# Side-chain replacements in a minibinder for an Inhibitor I9 domain

The binder covers a surface of strands and loops on an Inhibitor I9 domain-containing protein from Aspergillus subgen. Circumdati, where aromatic and aliphatic side chains lie among acidic ones. All structures and binding effects described here come from a prediction model, not from experiments.

Target: MPVIVYVADREMFRDDDSIFHEILASHGIQKGDYEVELYATFPMLIFDELSDDVISELETIEVVQIERVD

Starting binder: MSIRLKLRMVRSFLDWLQNLKDAAERSRRDRDKVEYLLEHIYQLIASIERLIRELEEDPEISERGRRRLRRYVRRYRRLKREVEEFDREVRRQ

This is the structural model for those sequences.
């Protein structure tokens, strides 16, 4: 199931040590595992699939929004 | 970017705006967190307004798409008012 992840905090996205990247890394997701597009004011990460466990952890971050693409 | 994708983004961003507002309200006693959330709330508001403007000005949007957009605009206006009221309330403290 394709998933789009939006991050409103650009500093959080740019910081490789942020909680956002820590969650991704703890599940084996590295830079290059997803497409990044910039739209309007914030990054848009495009995943071909993303597990529910990763989604649940990312959703604890208020400045992160997740859209499941059916 | 297609009209269908833009409409989907507006809906998603409105859901996000609601969630950020709720988080800011829950964090009202934490001044630094409220300030952090409000900063990003206003950035999201600017993005929603841009998407709405692009959709309103696009001559190819269908009648059905215009009805969806009007619903989203009404929801957006309500959420923006609530954010601004919350912002004024916390600045008085």

The 93-residue binder meets the target mainly through two helices. Each variant makes one replacement in the template, the best binder so far, and is compared with it.

## 1. M9Y

What does tyrosine do in place of Met9, in helix 1?

Prediction: The variant ranks worse. Met9 rests against the target's Tyr39, whereas the tyrosine variant has no reliable modelled placement. A rigid ring may fit less easily than a flexible chain.

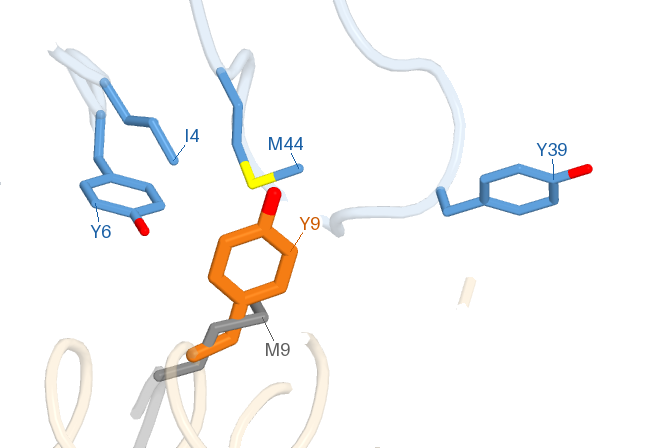
M9Y beside target Ile4, Tyr6, Tyr39 and Met44, with the old side chain gray, the new one orange and target residues blue. Only one of the repeated predictions is pictured each time, with dashes for its possible hydrogen bonds; only those that persist from model to model count as bonds in the text.

## 2. W16S

How does serine fare at Trp16, in helix 1?

Prediction: Binding becomes far less likely, by the model. Trp16 touches target Tyr6, Ala8, Phe42, Val63, Val64 and Gln65, and hydrogen-bonds to the Glu62 backbone. The serine variant cannot be placed with confidence, probably because so much nonpolar surface is gone.

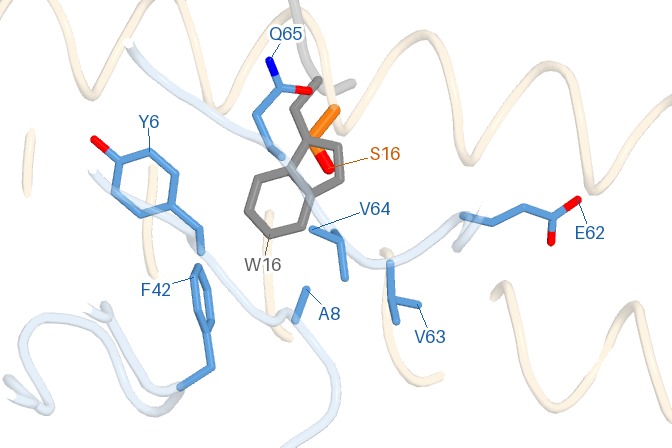
W16S among target Tyr6, Ala8, Phe42 and Glu62 to Gln65.

## 3. L37D

What follows when aspartate replaces Leu37, in helix 2?

Prediction: The change is strongly deleterious. Leu37 only grazes the target's Glu62, yet with aspartate the binding arrangement becomes uncertain. The new charge may repel Glu62 or disturb the binder's own packing.

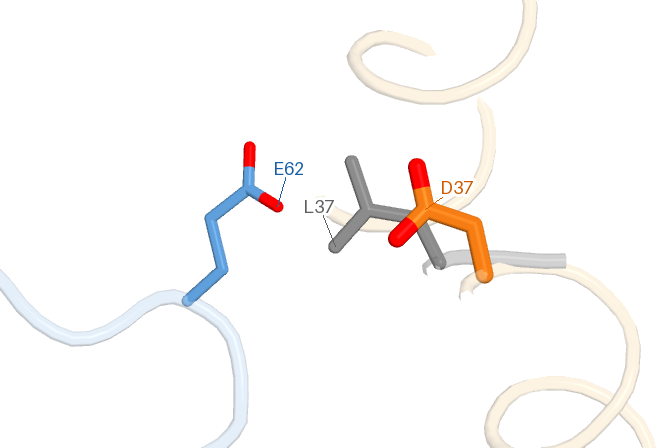
L37D near target Glu62.

## 4. L51I

What happens when Leu51, in helix 2, becomes its isomer?

Prediction: Affinity rises in the model, and L51I joins the template. Both side chains contact target Tyr39, but elsewhere binder Phe13 reaches target Ala40, and binder Ser12 and Arg50 gain hydrogen bonds to target Gln65 and the Tyr39 backbone, respectively. Isoleucine's shape may seat the helices better.

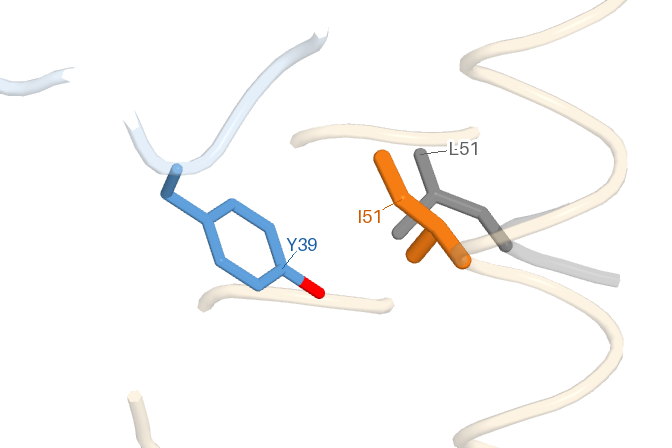
L51I beside target Tyr39.

## 5. E54K

What is the effect of reversing the charge at Glu54, in helix 2?

Prediction: The variant ranks far worse. Glu54 lies against target Tyr39 and hydrogen-bonds to it, while lysine makes no lasting contact. Binder Arg50 also loses its bond to the Tyr39 backbone. Lysine cannot accept a hydrogen bond as a carboxylate does, which may explain the loss.

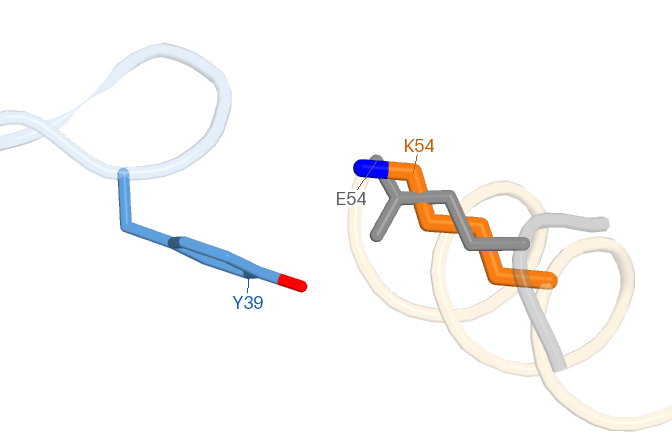
E54K beside target Tyr39.

## 6. R50Y

How does tyrosine compare with Arg50, in helix 2?

Prediction: Computed affinity falls. The ring touches target Tyr39 and Ala40 but lacks arginine's hydrogen bond to the Tyr39 backbone. Contacts gained elsewhere with target Thr41 and Phe42 apparently do not offset this and other losses.

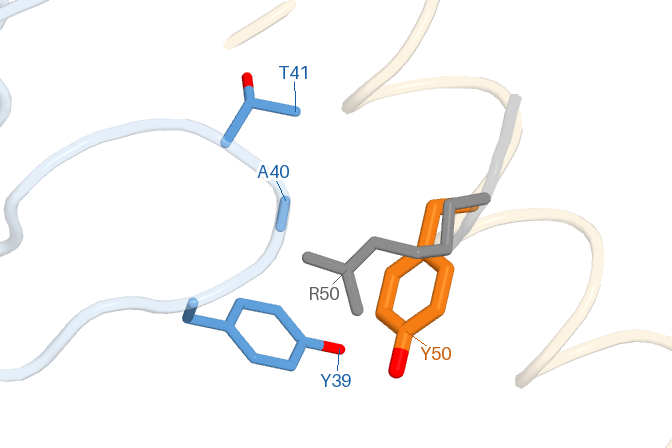
R50Y near target Tyr39, Ala40 and Thr41.

## 7. S12P

What does proline do at Ser12, in helix 1?

Prediction: It is expected to hurt badly. Ser12 hydrogen-bonds to target Gln65, whereas the proline variant yields no trustworthy complex. Proline lacks a backbone NH and probably distorts the helix.

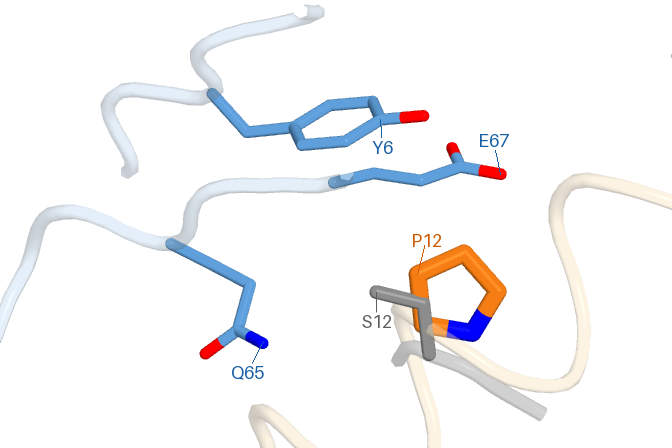
S12P near target Tyr6, Gln65 and Glu67.

## 8. M9V

How does valine fare at Met9, in helix 1?

Prediction: Modelled affinity falls sharply. In this template, Met9 touches target Tyr39 and Met44, while valine merely brushes Tyr6. Binder Arg11 gains a salt bridge to target Glu67, but Arg50 loses its bond to target Tyr39. Valine seems too short.

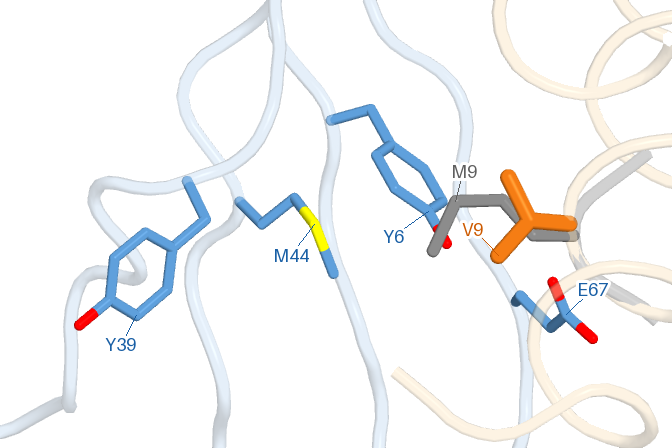
M9V among target Tyr6, Tyr39, Met44 and Glu67.

## 9. E54R

What happens with arginine at Glu54, in helix 2?

Prediction: This variant is far less likely to bind, by the model. Like lysine, arginine gives up the hydrogen bond to target Tyr39 and finds no stable partner. Although the target is acidic overall, this spot appears to prefer an acceptor to a positive charge.

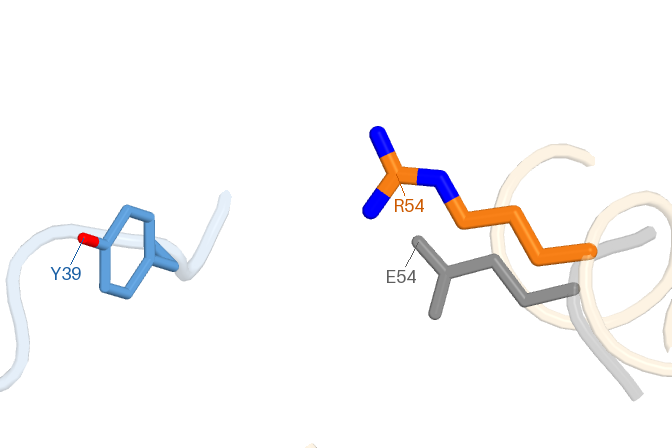
E54R beside target Tyr39.

## 10. M9I

How does isoleucine compare with Met9, in helix 1?

Prediction: The variant ranks worse. Isoleucine keeps the contact with target Tyr39 but misses Met44. Together with the tyrosine and valine results, this suggests a preference for a long, unbranched side chain.

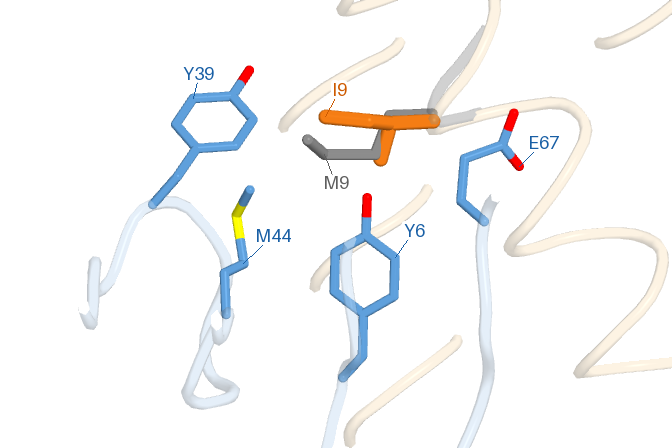
M9I among target Tyr6, Tyr39, Met44 and Glu67.

## 11. R50H

What follows when histidine replaces Arg50, in helix 2?

Prediction: The replacement is deleterious. Histidine scarcely reaches target Tyr39 and loses the bond to its backbone. As with tyrosine, binder Met9 and Phe13 lose touch with target Met44 and Ala40, respectively. Arginine's long reach may steady this whole region.

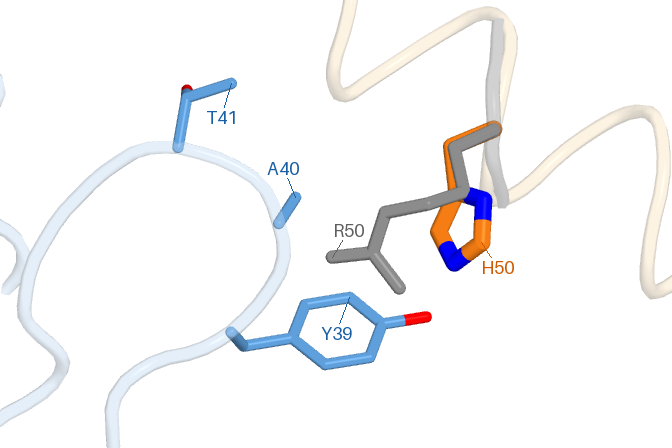
R50H near target Tyr39, Ala40 and Thr41.

## 12. Q43T

What does threonine do at Gln43, in helix 2?

Prediction: It is expected to help, and Q43T is carried forward. Glutamine only skims target Ala8, Thr41 and Phe42, while threonine settles against Phe42. Its compact side chain, bearing a methyl group, probably suits the aromatic ring better.

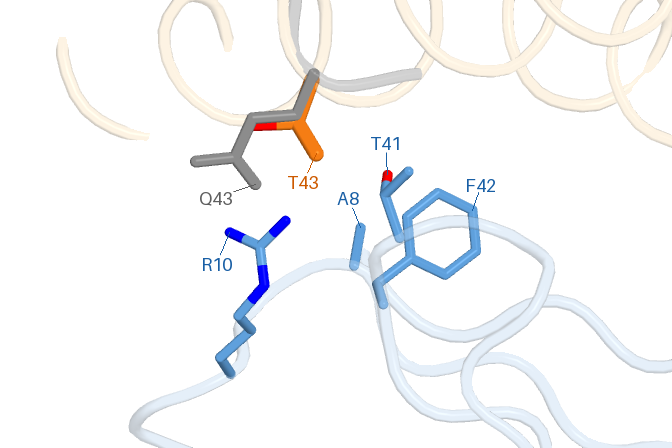
Q43T near target Ala8, Arg10, Thr41 and Phe42.

## 13. L44I

How does isoleucine fare at Leu44, in helix 2?

Prediction: The variant ranks better and becomes the template. Leucine contacts target Phe42, and isoleucine touches Ala8 as well. Elsewhere, binder Met9 gains target Tyr6 while binder Ala23 loses target Glu62. Branching nearer the backbone may fill this nonpolar patch more closely.

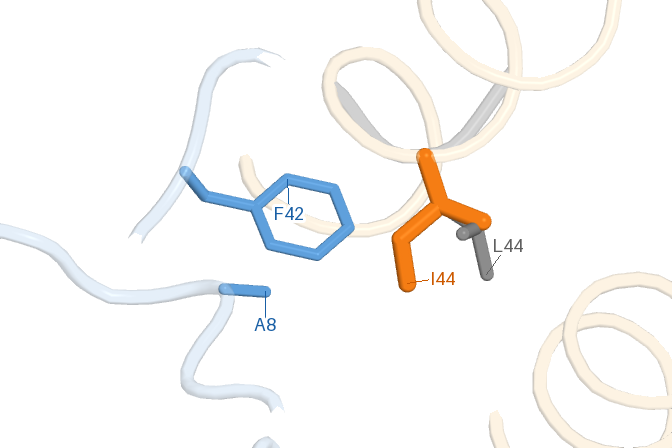
L44I beside target Ala8 and Phe42.

## 14. H40K

What is the effect of lysine at His40, in helix 2?

Prediction: Binding is less likely, by the model. Both residues touch target Ala8, Asp9 and Val63, but only histidine hydrogen-bonds to the Ala8 backbone. A positive charge near Asp9 apparently does not make up for the ring and its bond.

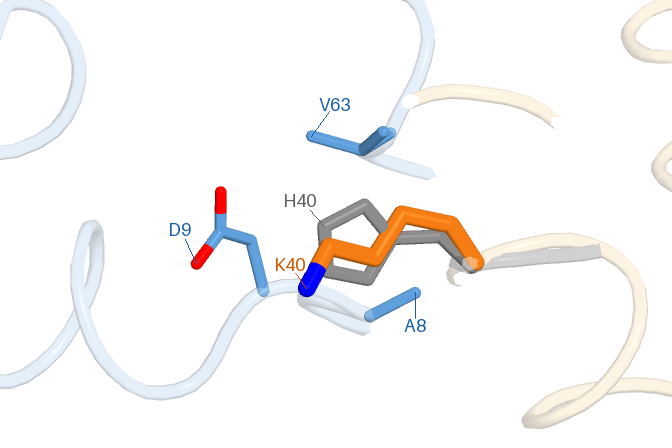
H40K among target Ala8, Asp9 and Val63.

## 15. W16F

How does phenylalanine compare with Trp16, in helix 1?

Prediction: Computed affinity drops. Phenylalanine touches the same target residues but lacks the indole NH to bond with the Glu62 backbone. Binder Ser12 also switches its hydrogen bonding from target Gln65 to Glu67. The loss is milder than with serine, suggesting that both bulk and the bond matter.

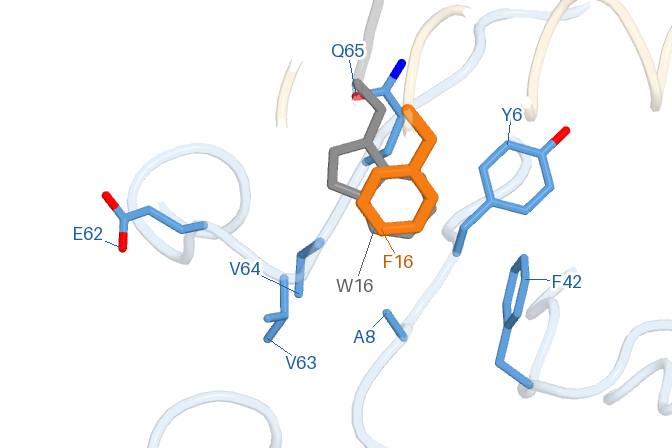
W16F among target Tyr6, Ala8, Phe42 and Glu62 to Gln65.

## 16. S12V

What happens when valine replaces Ser12, in helix 1?

Prediction: The change is beneficial, and S12V enters the template. Valine trades serine's hydrogen bonds to target Gln65 for close contact with Gln65 and Glu67, probably along their carbon stems. Those bonds thus seem dispensable, supporting the view that proline's problem is the helix backbone.

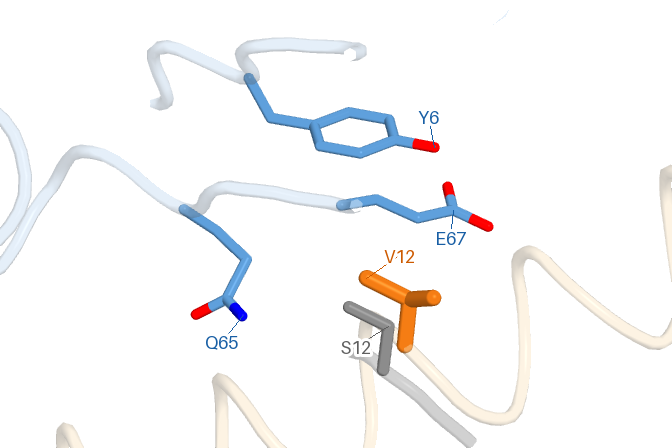
S12V near target Tyr6, Gln65 and Glu67.

## 17. Y36F

What follows from removing the hydroxyl of Tyr36, in helix 2?

Prediction: Modelled affinity falls steeply. Tyrosine hydrogen-bonds to target Asp9 and touches Asp9 and Val63, while phenylalanine retains only Val63. Binder Ile44 also loses target Phe42. The hydroxyl appears to anchor this part of the helix.

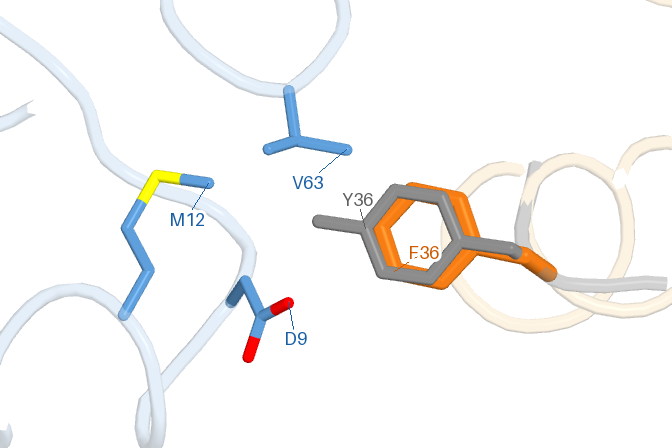
Y36F near target Asp9, Met12 and Val63.

## 18. I51L

How does leucine fare at Ile51, in helix 2 of the current template?

Prediction: The variant ranks far worse. Either isomer contacts target Tyr39, so that contact does not explain the result. Although binder Trp16 gains target Val7, binder Met9, Phe13 and Ile44 lose target Met44, Ala40 and Ala8, respectively, again suggesting an effect on how the helices sit.

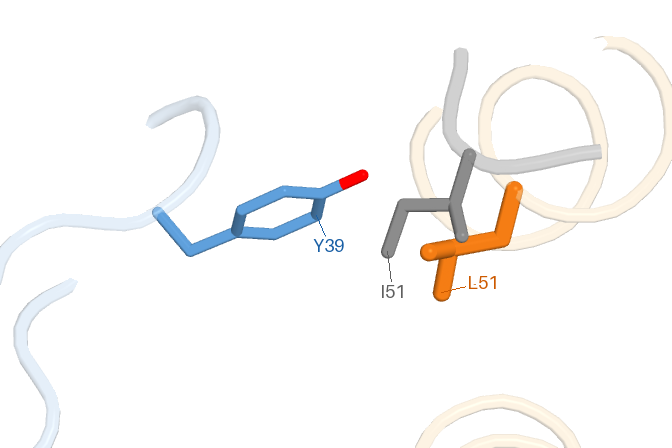
I51L beside target Tyr39.

## 19. A23H

What does histidine do at Ala23, in helix 1?

Prediction: The replacement is neutral, and the template keeps alanine. Histidine leans against target Glu62, which alanine hardly reaches, but this apparently peripheral contact brings no clear predicted gain.

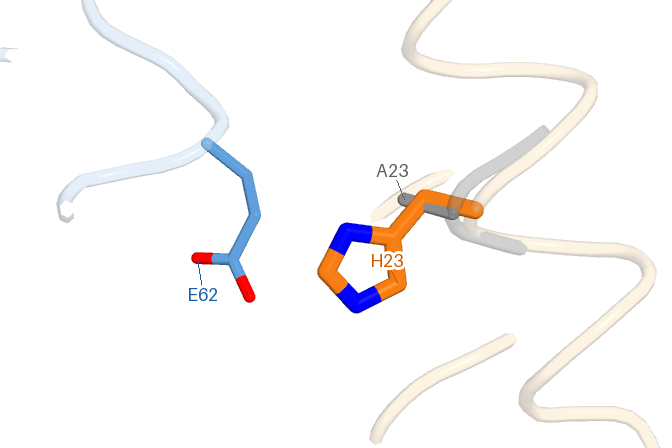
A23H beside target Glu62.

## The final design and what the target wants

The best design is variant 16, which carries L51I+Q43T+L44I+S12V. It ranks far better than the start, and its interface is predicted with confidence.

Final binder: MSIRLKLRMVRVFLDWLQNLKDAAERSRRDRDKVEYLLEHIYTIIASIERIIRELEEDPEISERGRRRLRRYVRRYRRLKREVEEFDREVRRQ

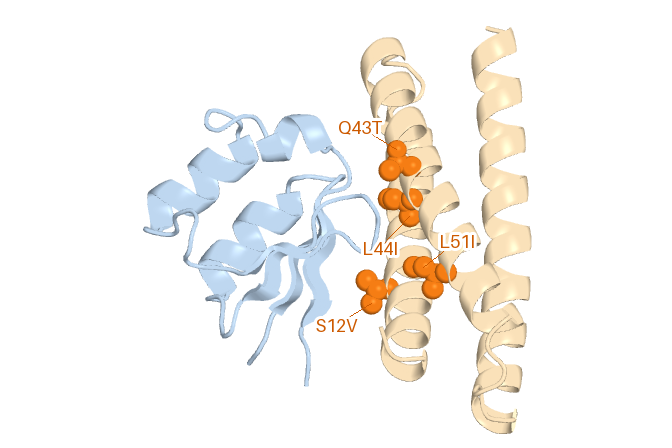
The final complex, with the target pale blue, the binder pale orange and side chains that differ from the start as orange spheres.

At the centre, the predictions favor the binder's Trp16, covering the target patch around Tyr6, Ala8, Phe42 and Val63 while bonding to the Glu62 backbone. Around it they favor compact, beta-branched binder residues: Thr43 and Ile44 against target Phe42, Val12 against target Gln65 and Glu67, and Ile51 against target Tyr39. Binder position 9 does best with methionine, which spans target Tyr39 and Met44.

The favored polar groups have specific partners. Binder Tyr36 offers its hydroxyl to target Asp9, with binder His40 alongside, while binder Arg50 and Glu54 bond to the backbone and side chain of target Tyr39, respectively. Salt bridges from binder Arg8 and Lys33 to target Glu67 and Glu62 persist in the model, but no variant tests them.

In the binder, the predictions argue against smaller residues at 16, branched or aromatic ones at 9, proline at 12, aspartate at 37, lysine at 40, rings at 50, leucine at 51, positive charge at 54 and loss of the Tyr36 hydroxyl.